# Minibinder design against a BrnT family toxin

The target is a bacterial BrnT family toxin.

Target sequence: MFEWDSKKADSNEAKHGVSFEEASRAFFDPGGLDGEDLAHSLKEERRYRLAQSVAGNLLVIVYTIRSRGHEKTIRLISARPANHKEKTRYQDAED

Starting binder: MSAEYSYKKKVIDADGEEIEFLVIIDGDEAMVIPLPKSPDPSKIKKIREESKRVYEEALEEIRKQQ

Here is the predicted structure of the unmutated complex.
Amino acid sequence: MFEWDSKKADSNEAKHGVSFEEASRAFFDPGGLDGEDLAHSLKEERRYRLAQSVAGNLLVIVYTIRSRGHEKTIRLISARPANHKEKTRYQDAED
Amino acid sequence: MSAEYSYKKKVIDADGEEIEFLVIIDGDEAMVIPLPKSPDPSKIKKIREESKRVYEEALEEIRKQQ
Repeated sequence: MFEWDSKKADSNEAKHGVSFEEASRAFFDPGGLDGEDLAHSLKEERRYRLAQSVAGNLLVIVYTIRSRGHEKTIRLISARPANHKEKTRYQDAED
Repeated sequence: MSAEYSYKKKVIDADGEEIEFLVIIDGDEAMVIPLPKSPDPSKIKKIREESKRVYEEALEEIRKQQ
């Protein structure tokens, strides 16, 4: 399950051309690369994902994992197209 | 059967190191998120290979439940 702030989703799409609906589909890419978002912020739990959406766009997604009882929810914070170095990183991890 | 649920999967790689994944099942779809936050760059390829294997395992479990 995914969640997000609708105003952040709107501003993110205006800025980067990426909807959070598309970004959510990149979580179904089993070849995605995940890690800690090292940006200095109030949220120490932020993670990033470098993965392809179903449209084939390679995205960089900042997210957190939230627990709601026994269920896990992915909260989307931002999403943007990958740059050239990030595309190369994803490709180099390919078998 | 279930609409949505999650579990953790631990896999020991060829070097004996433990890799943990969060698996989220949503109907007939699966998401696999590797939980290491700062993986050693030399391990990225292995983690990705294990992610794909965990993903296929999850899809097989969904199929058995249908």

Every structure and binding outcome below comes from prediction, and nothing has been measured.

## 1. P34N + K45Q

Here is the prediction for P34N + K45Q: binding is down from the starting design. In the binder's third strand, Asn34 replaces proline's packing on target Asp34 with a backbone hydrogen bond. In the helix, Lys45 rests on target Ala93, whereas Gln45 hydrogen-bonds to target Asp95. The new bonds may not make up for the lost packing. Neither swap is kept.

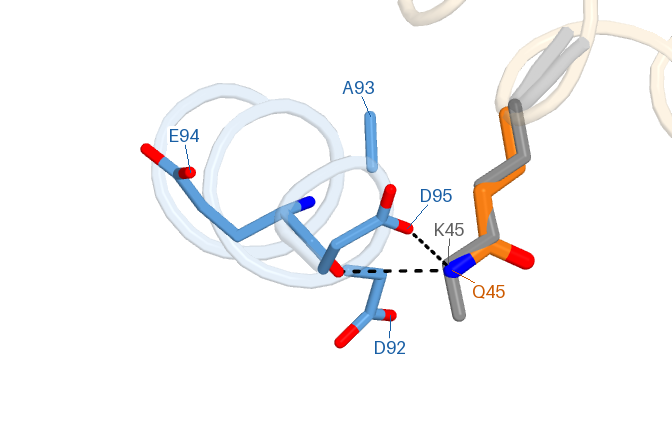
K45Q near target Ala93 and Asp95, with the old side chain gray, the new one orange and target residues blue. Here and below, any dashes link polar atoms that lie close in one sampled model; only those that persist from model to model count as bonds in the text.

## 2. L35K + K45Q

On this prediction, L35K + K45Q would make binding much weaker. Binder Lys35 reaches target Ile65 but lacks Leu35's backbone hydrogen bond to target Arg47, and Gln45 only grazes target Ala93. Binder Lys37 also lets go of target Glu36, and Ile44 of target Leu33, suggesting a loosening of the loop and the start of the helix. The starting design stays.

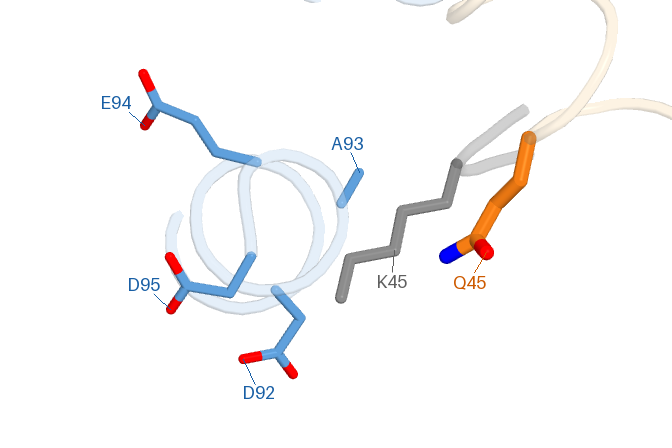
K45Q beside target Asp92, Ala93, Glu94 and Asp95.

## 3. A30I + K37N

A30I + K37N on the binder: predicted binding is far below the best design so far. Despite its bulk, Ile30 hardly meets target Phe28, just like alanine. Loop residue Asn37 bonds to the backbone of target Arg46, giving up Lys37's packing and backbone pairing with target Glu36. Binder Ile24 and Ile33 lose their packing on target Ile74 and Phe27 respectively, a plausible cost. Both swaps are dropped.

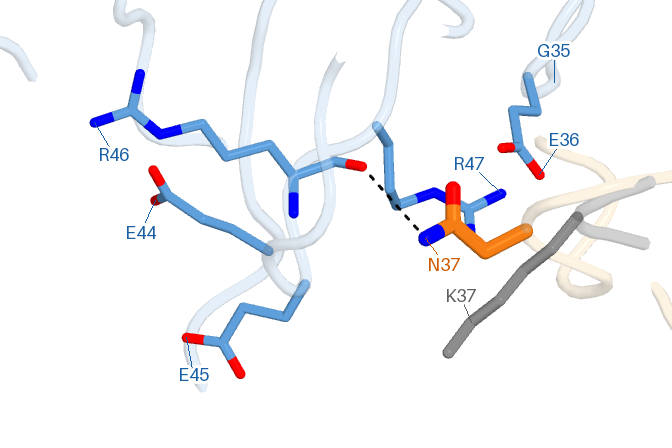
K37N with target Glu36, Arg46 and their neighbors.

## 4. P34N + I44E + K64A

The thing to know about P34N + I44E + K64A is that it leaves the predicted interaction about as strong as before. In the binder helix, Glu44 keeps isoleucine's packing on target Leu33 and adds a salt bridge to target Arg89. Asn34 makes a backbone bond to target Asp34, but the binder's backbone bonds to target Glu36 and Arg47 disappear. Position 64 has no lasting contact either way. Gains and losses may cancel, and nothing carries forward.

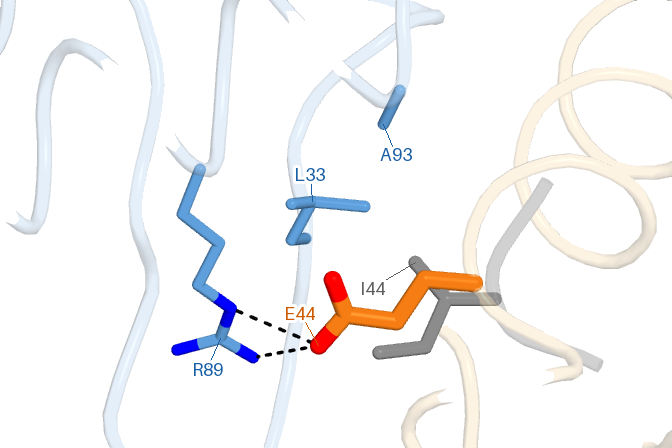
I44E with target Leu33, Arg89 and Ala93.

## 5. S6N + A30V + Y55I

Bearing S6N + A30V + Y55I, the binder is predicted to hold the target less strongly. Asn6, in its first strand, packs on target Lys72, which serine only brushes. Val30 stays marginal at target Phe28, and helix residue Ile55 sits on target Pro30 as tyrosine does. Binder Arg48 loses packing and a backbone bond at target Tyr90, but the swapped residues' own contacts do not explain the decline. The mutant is set aside.

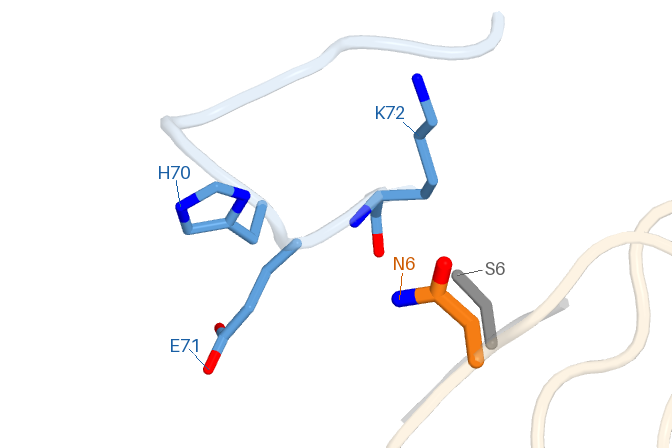
S6N beside target His70, Glu71 and Lys72.

## 6. E29R + L35F

The binder with E29R + L35F is expected to underperform the best design so far. Glu29, in the third strand, forms a salt bridge with target Arg25. Arg29 still packs on target Phe28 but puts like charges together, which is probably unfavorable. Binder Phe35 gains packing on target Ile65 and Lys72, while its neighbor Lys37 loses target Glu36. Neither swap is kept.

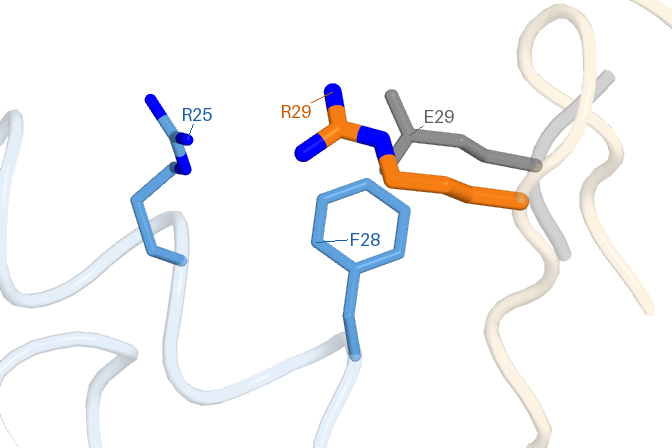
E29R with target Arg25 and Phe28.

## 7. D26V + P39Y + S51Q

Here is the call for D26V + P39Y + S51Q: predicted binding is up. In the binder's second strand, Val26 packs on target Met1, where aspartate has no steady partner. Loop residue Tyr39 lies against target Gly35. In the helix, Gln51 hydrogen-bonds to the backbone of target Pro30 and Gly32, a loop that the shorter serine scarcely reaches. Any of these could contribute, and all three carry forward in the new best design so far.

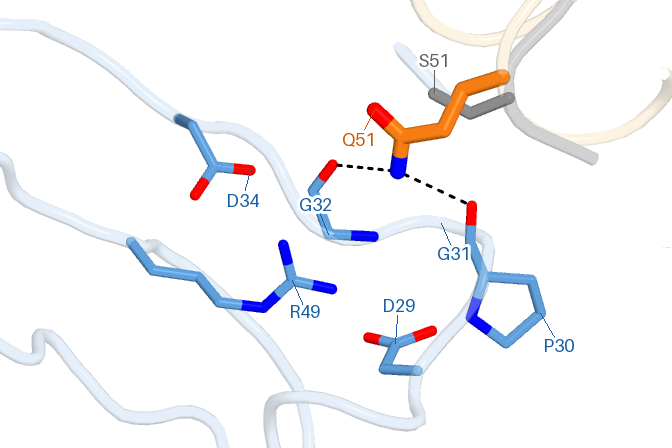
S51Q with target Pro30, Gly31, Gly32 and nearby residues.

## 8. L22V + A30G + R48Y

On this prediction, L22V + A30G + R48Y would make binding much weaker. No reliable pose emerges, so only the old contacts offer clues. Binder Leu22 packs on target Ile65 and Lys72, which valine may be too short to reach. Gly30 could destabilize the binder's strand. Tyr48 cannot reproduce Arg48's salt bridge to target Glu94, and its ring may fit poorly near target Gly31 and Leu33. All three are dropped.

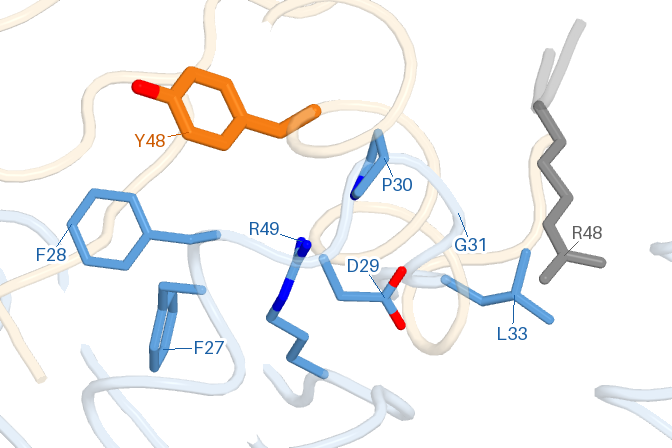
R48Y laid onto the earlier design's pose, near target Pro30, Gly31 and Leu33.

## 9. I24V + E29V

I24V + E29V on the binder: computed binding falls far short of the best design so far. The complex cannot be placed with confidence. Val24 shortens a second-strand side chain that packs on target Met1, and Val29 removes the charge that pairs with target Arg25. The second change echoes mutant 6, though neither mutant isolates it. Both swaps are discarded.

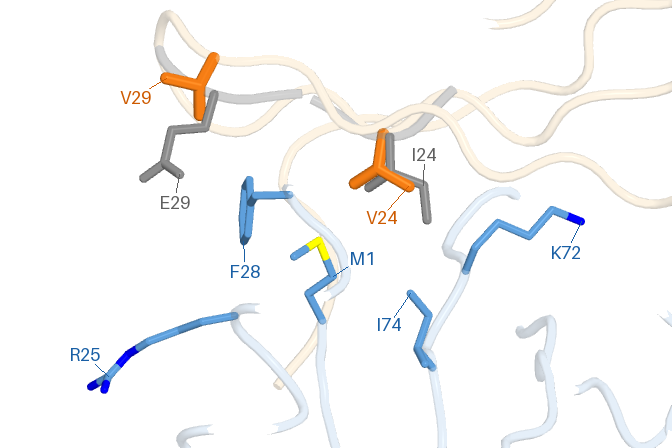
I24V + E29V with target Met1, Arg25, Phe28 and Ile74.

## 10. P34N + E49R

The thing to know about P34N + E49R is that it strengthens the predicted interaction. Binder Glu49 has no steady contact, whereas Arg49 forms a salt bridge with target Asp95. A positive helix residue plausibly suits the target's acidic tail. Binder Asn34 makes backbone bonds to target Asp34 and Arg47, although Leu35 loses its own bond to the latter. P34N has now appeared in worse, level and better mutants, so its own effect is unclear. Both swaps join the best design so far.

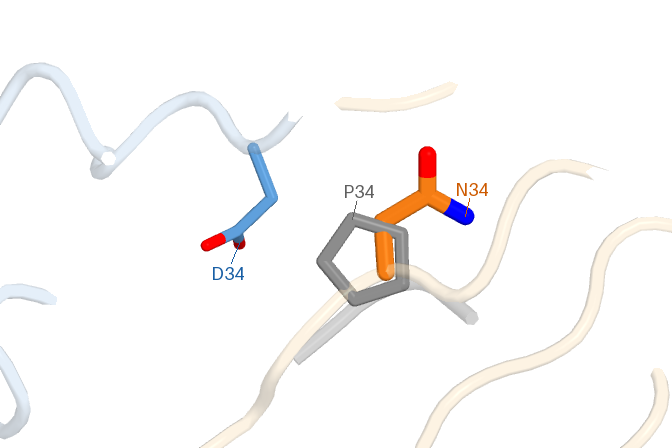
P34N beside target Asp34.

## 11. M1Q + I44E + R48S

Bearing M1Q + I44E + R48S, the binder is predicted to hold the target more strongly. Glu44 again packs on target Leu33 and pairs with target Arg89, while binder position 1 remains without a steady contact. Ser48 gives up arginine's hydrogen bonds to target Gly31, Tyr90 and Ala93 and its salt bridge to target Glu94. That extensive network is evidently dispensable here. The new salt bridge may help, but it is also present in the unimproved mutant 4, so contacts do not fully explain the gain. All three swaps carry forward.

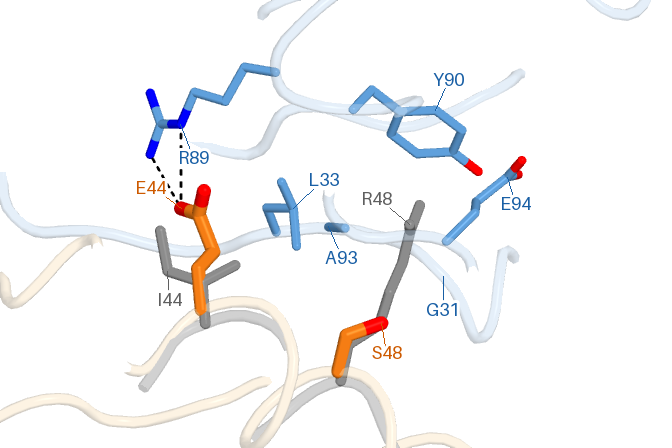
R48S + I44E with target Leu33, Arg89, Tyr90, Ala93 and Glu94.

## 12. V26Q + M31N + I33Y

The binder with V26Q + M31N + I33Y is predicted to trail the best design so far by a wide margin. It has no dependable pose. In the third strand, Met31 fills a hydrophobic patch of target Met1, Phe2, Phe27, Phe28 and Ile74, and Ile33 shares part of that patch. Asparagine is probably too short and polar there, and tyrosine may be too bulky. Binder Val26 has little contact left to lose. None is kept.

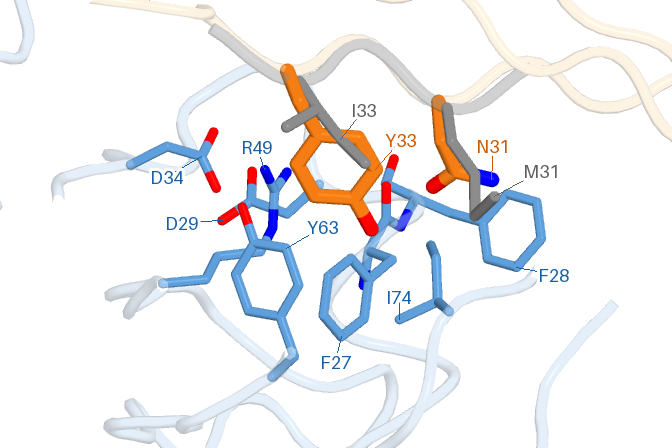
I33Y + M31N laid onto the earlier design's pose, near target Phe27, Phe28 and Ile74.

## 13. L35I + K37Y + K45E

Here is the prediction for L35I + K37Y + K45E: binding is sharply down. In the binder loop, Ile35 is as marginal as leucine, and Tyr37 packs on target Gly35 while Asn34 loses its backbone bond to target Asp34. Glu45 gives up lysine's packing on target Asp95 and brings negative charge to the acidic tail, where repulsion is plausible. The mutant is dropped.

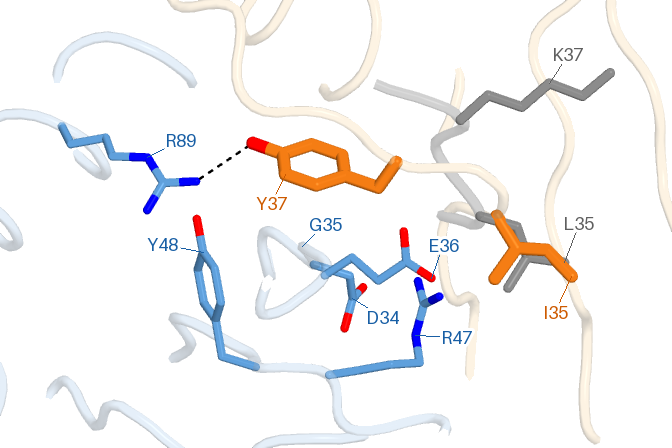
K37Y + L35I near target Asp34, Gly35, Glu36 and Arg47, with the old binder laid onto the new pose.

## 14. V26P + E29K + Q51E

On this prediction, V26P + E29K + Q51E would make binding far weaker. The pose is uncertain, and each swap has a possible cost. Pro26 may distort the binder's second strand, and Lys29 reverses the charge facing target Arg25. Glu51 lacks the amide with which glutamine can donate hydrogen bonds to target Pro30 and Gly32. Nothing carries forward.

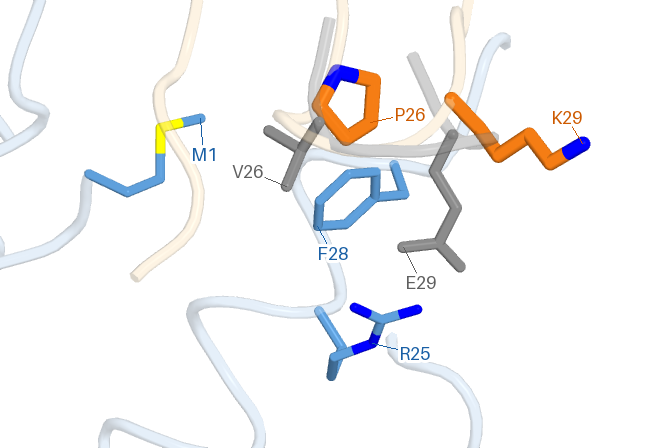
E29K + V26P laid onto the earlier design's pose, with target Met1, Arg25 and Phe28.

## 15. S6T + L22I + Y55K

S6T + L22I + Y55K on the binder: predicted binding drops steeply against the best design so far. Locally, little looks amiss. Thr6 packs on target Lys72, Ile22 keeps leucine's partners, and Lys55 stays on target Pro30 while bonding to the backbone of target Phe28. Elsewhere, binder Val32 loses its backbone bond to target Arg49, and Glu44 its packing on target Arg89. A shifted fit may be responsible. The swaps are not kept.

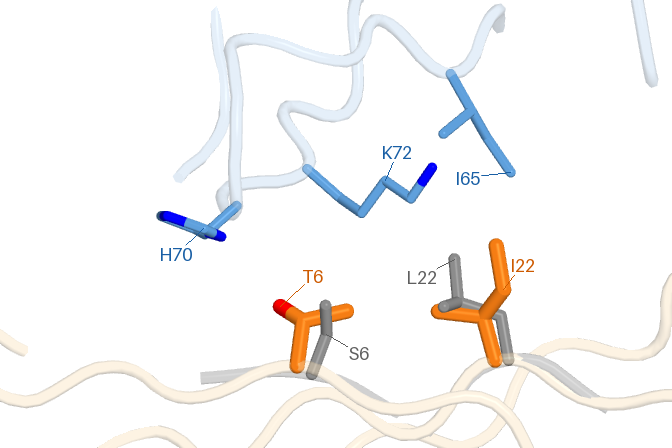
L22I + S6T with target Ile65, His70 and Lys72.

## 16. E29D + K52Y

The thing to know about E29D + K52Y is that it greatly weakens the predicted interaction. No trustworthy pose is found. Binder Asp29 keeps the negative charge but may be too short to pair with target Arg25 while packing on target Phe28. Tyr52 replaces a flexible helix lysine lying on target Pro30 with a rigid ring, which could equally be responsible. Both are dropped.

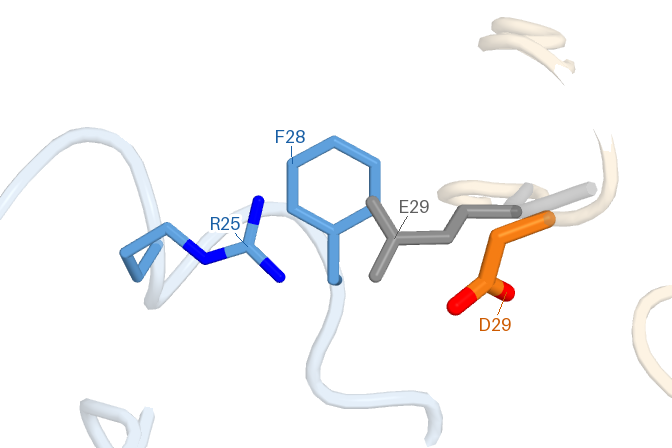
E29D laid onto the earlier design's pose, with target Arg25 and Phe28.

## 17. A30L + Q51R

Bearing A30L + Q51R, the binder is expected to hold the target much less strongly. Arg51 keeps glutamine's partners, adds a backbone bond to target Gly31 and packs on target Leu33. Leu30 only skims target Phe28. Meanwhile, binder Val32 loses its bond to target Arg49, and Lys52 leaves target Pro30. The larger side chains may be displacing their neighbors. Neither is kept.

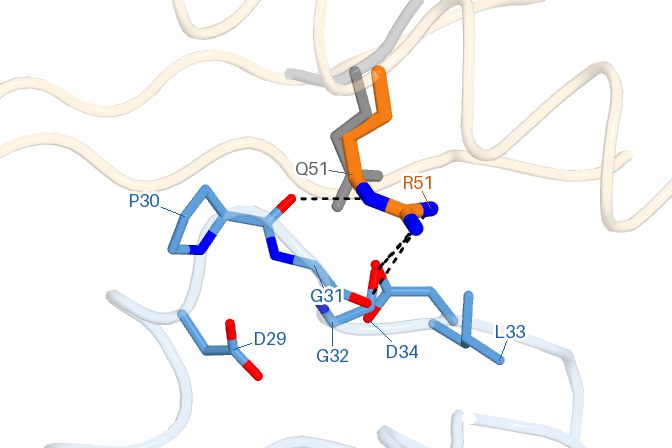
Q51R with target Pro30, Gly31, Gly32 and Leu33.

## 18. E44Q + K45D

The binder with E44Q + K45D is predicted to underperform the best design so far. Neutral Gln44 still packs on target Leu33 but loses the salt bridge to target Arg89. Asp45 leaves target Asp95 and just brushes target Asp92 and Ala93, while binder Lys52 comes off target Pro30. Both swaps plausibly worsen the helix's charge match, and both are dropped.

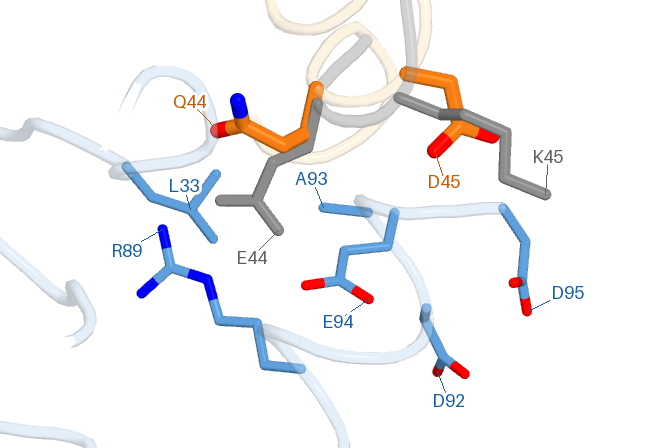
E44Q + K45D with target Leu33, Arg89, Asp92, Ala93 and Asp95.

## Final design

The overall best is mutant 11, which carries M1Q + D26V + P34N + P39Y + I44E + R48S + E49R + S51Q. It is predicted to bind far better than the starting design, with a confidently modelled interface.

Final binder: QSAEYSYKKKVIDADGEEIEFLVIIVGDEAMVINLPKSYDPSKEKKISREQKRVYEEALEEIRKQQ

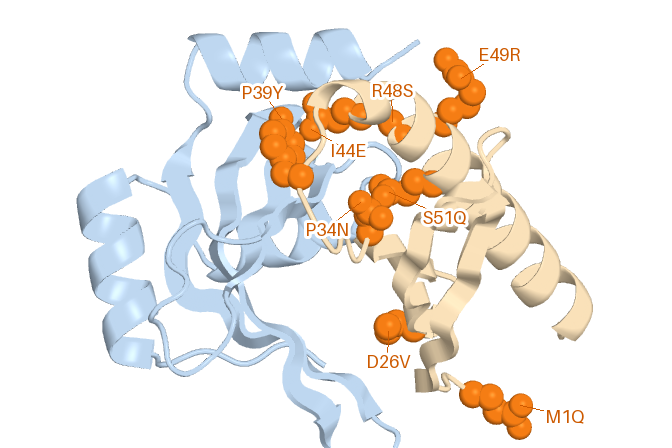
The final complex, with the target pale blue, the binder pale orange and side chains that differ from the start as orange spheres.

## What this target wants

Every mutant combines swaps, so preferences at individual positions are inferences.

The predictions favor a hydrophobic sheet face. Binder Met31 and Ile33 cover the patch around target Phe27 and Ile74, flanked by Ile24 on target Met1 and Ile74, and Leu22 on target Ile65 and Lys72. Binder Val32 and Asn34 add backbone bonds to target Arg49 and Asp34. At the strand's edge, glutamate is favored at binder position 29, opposite target Arg25: mutants with arginine, lysine, valine or even aspartate all fare worse.

Along the binder helix, the predictions favor Glu44 opposite target Arg89, Lys45 toward the acidic tail, and Gln51 bonding to the backbone of target Pro30 and Gly32, with Lys52 and Tyr55 resting on that proline. Serine suffices at binder position 48. Val26, Tyr39 and Arg49 arrive in improved mutants but are not firm contacts in the final model.

The predictions argue against acidic residues at binder position 45, polar or bulky replacements in the hydrophobic patch, and replacing binder Ala30 or Leu35. They give little reason to chase extra contacts when the binder's existing packing and backbone bonds are lost in exchange.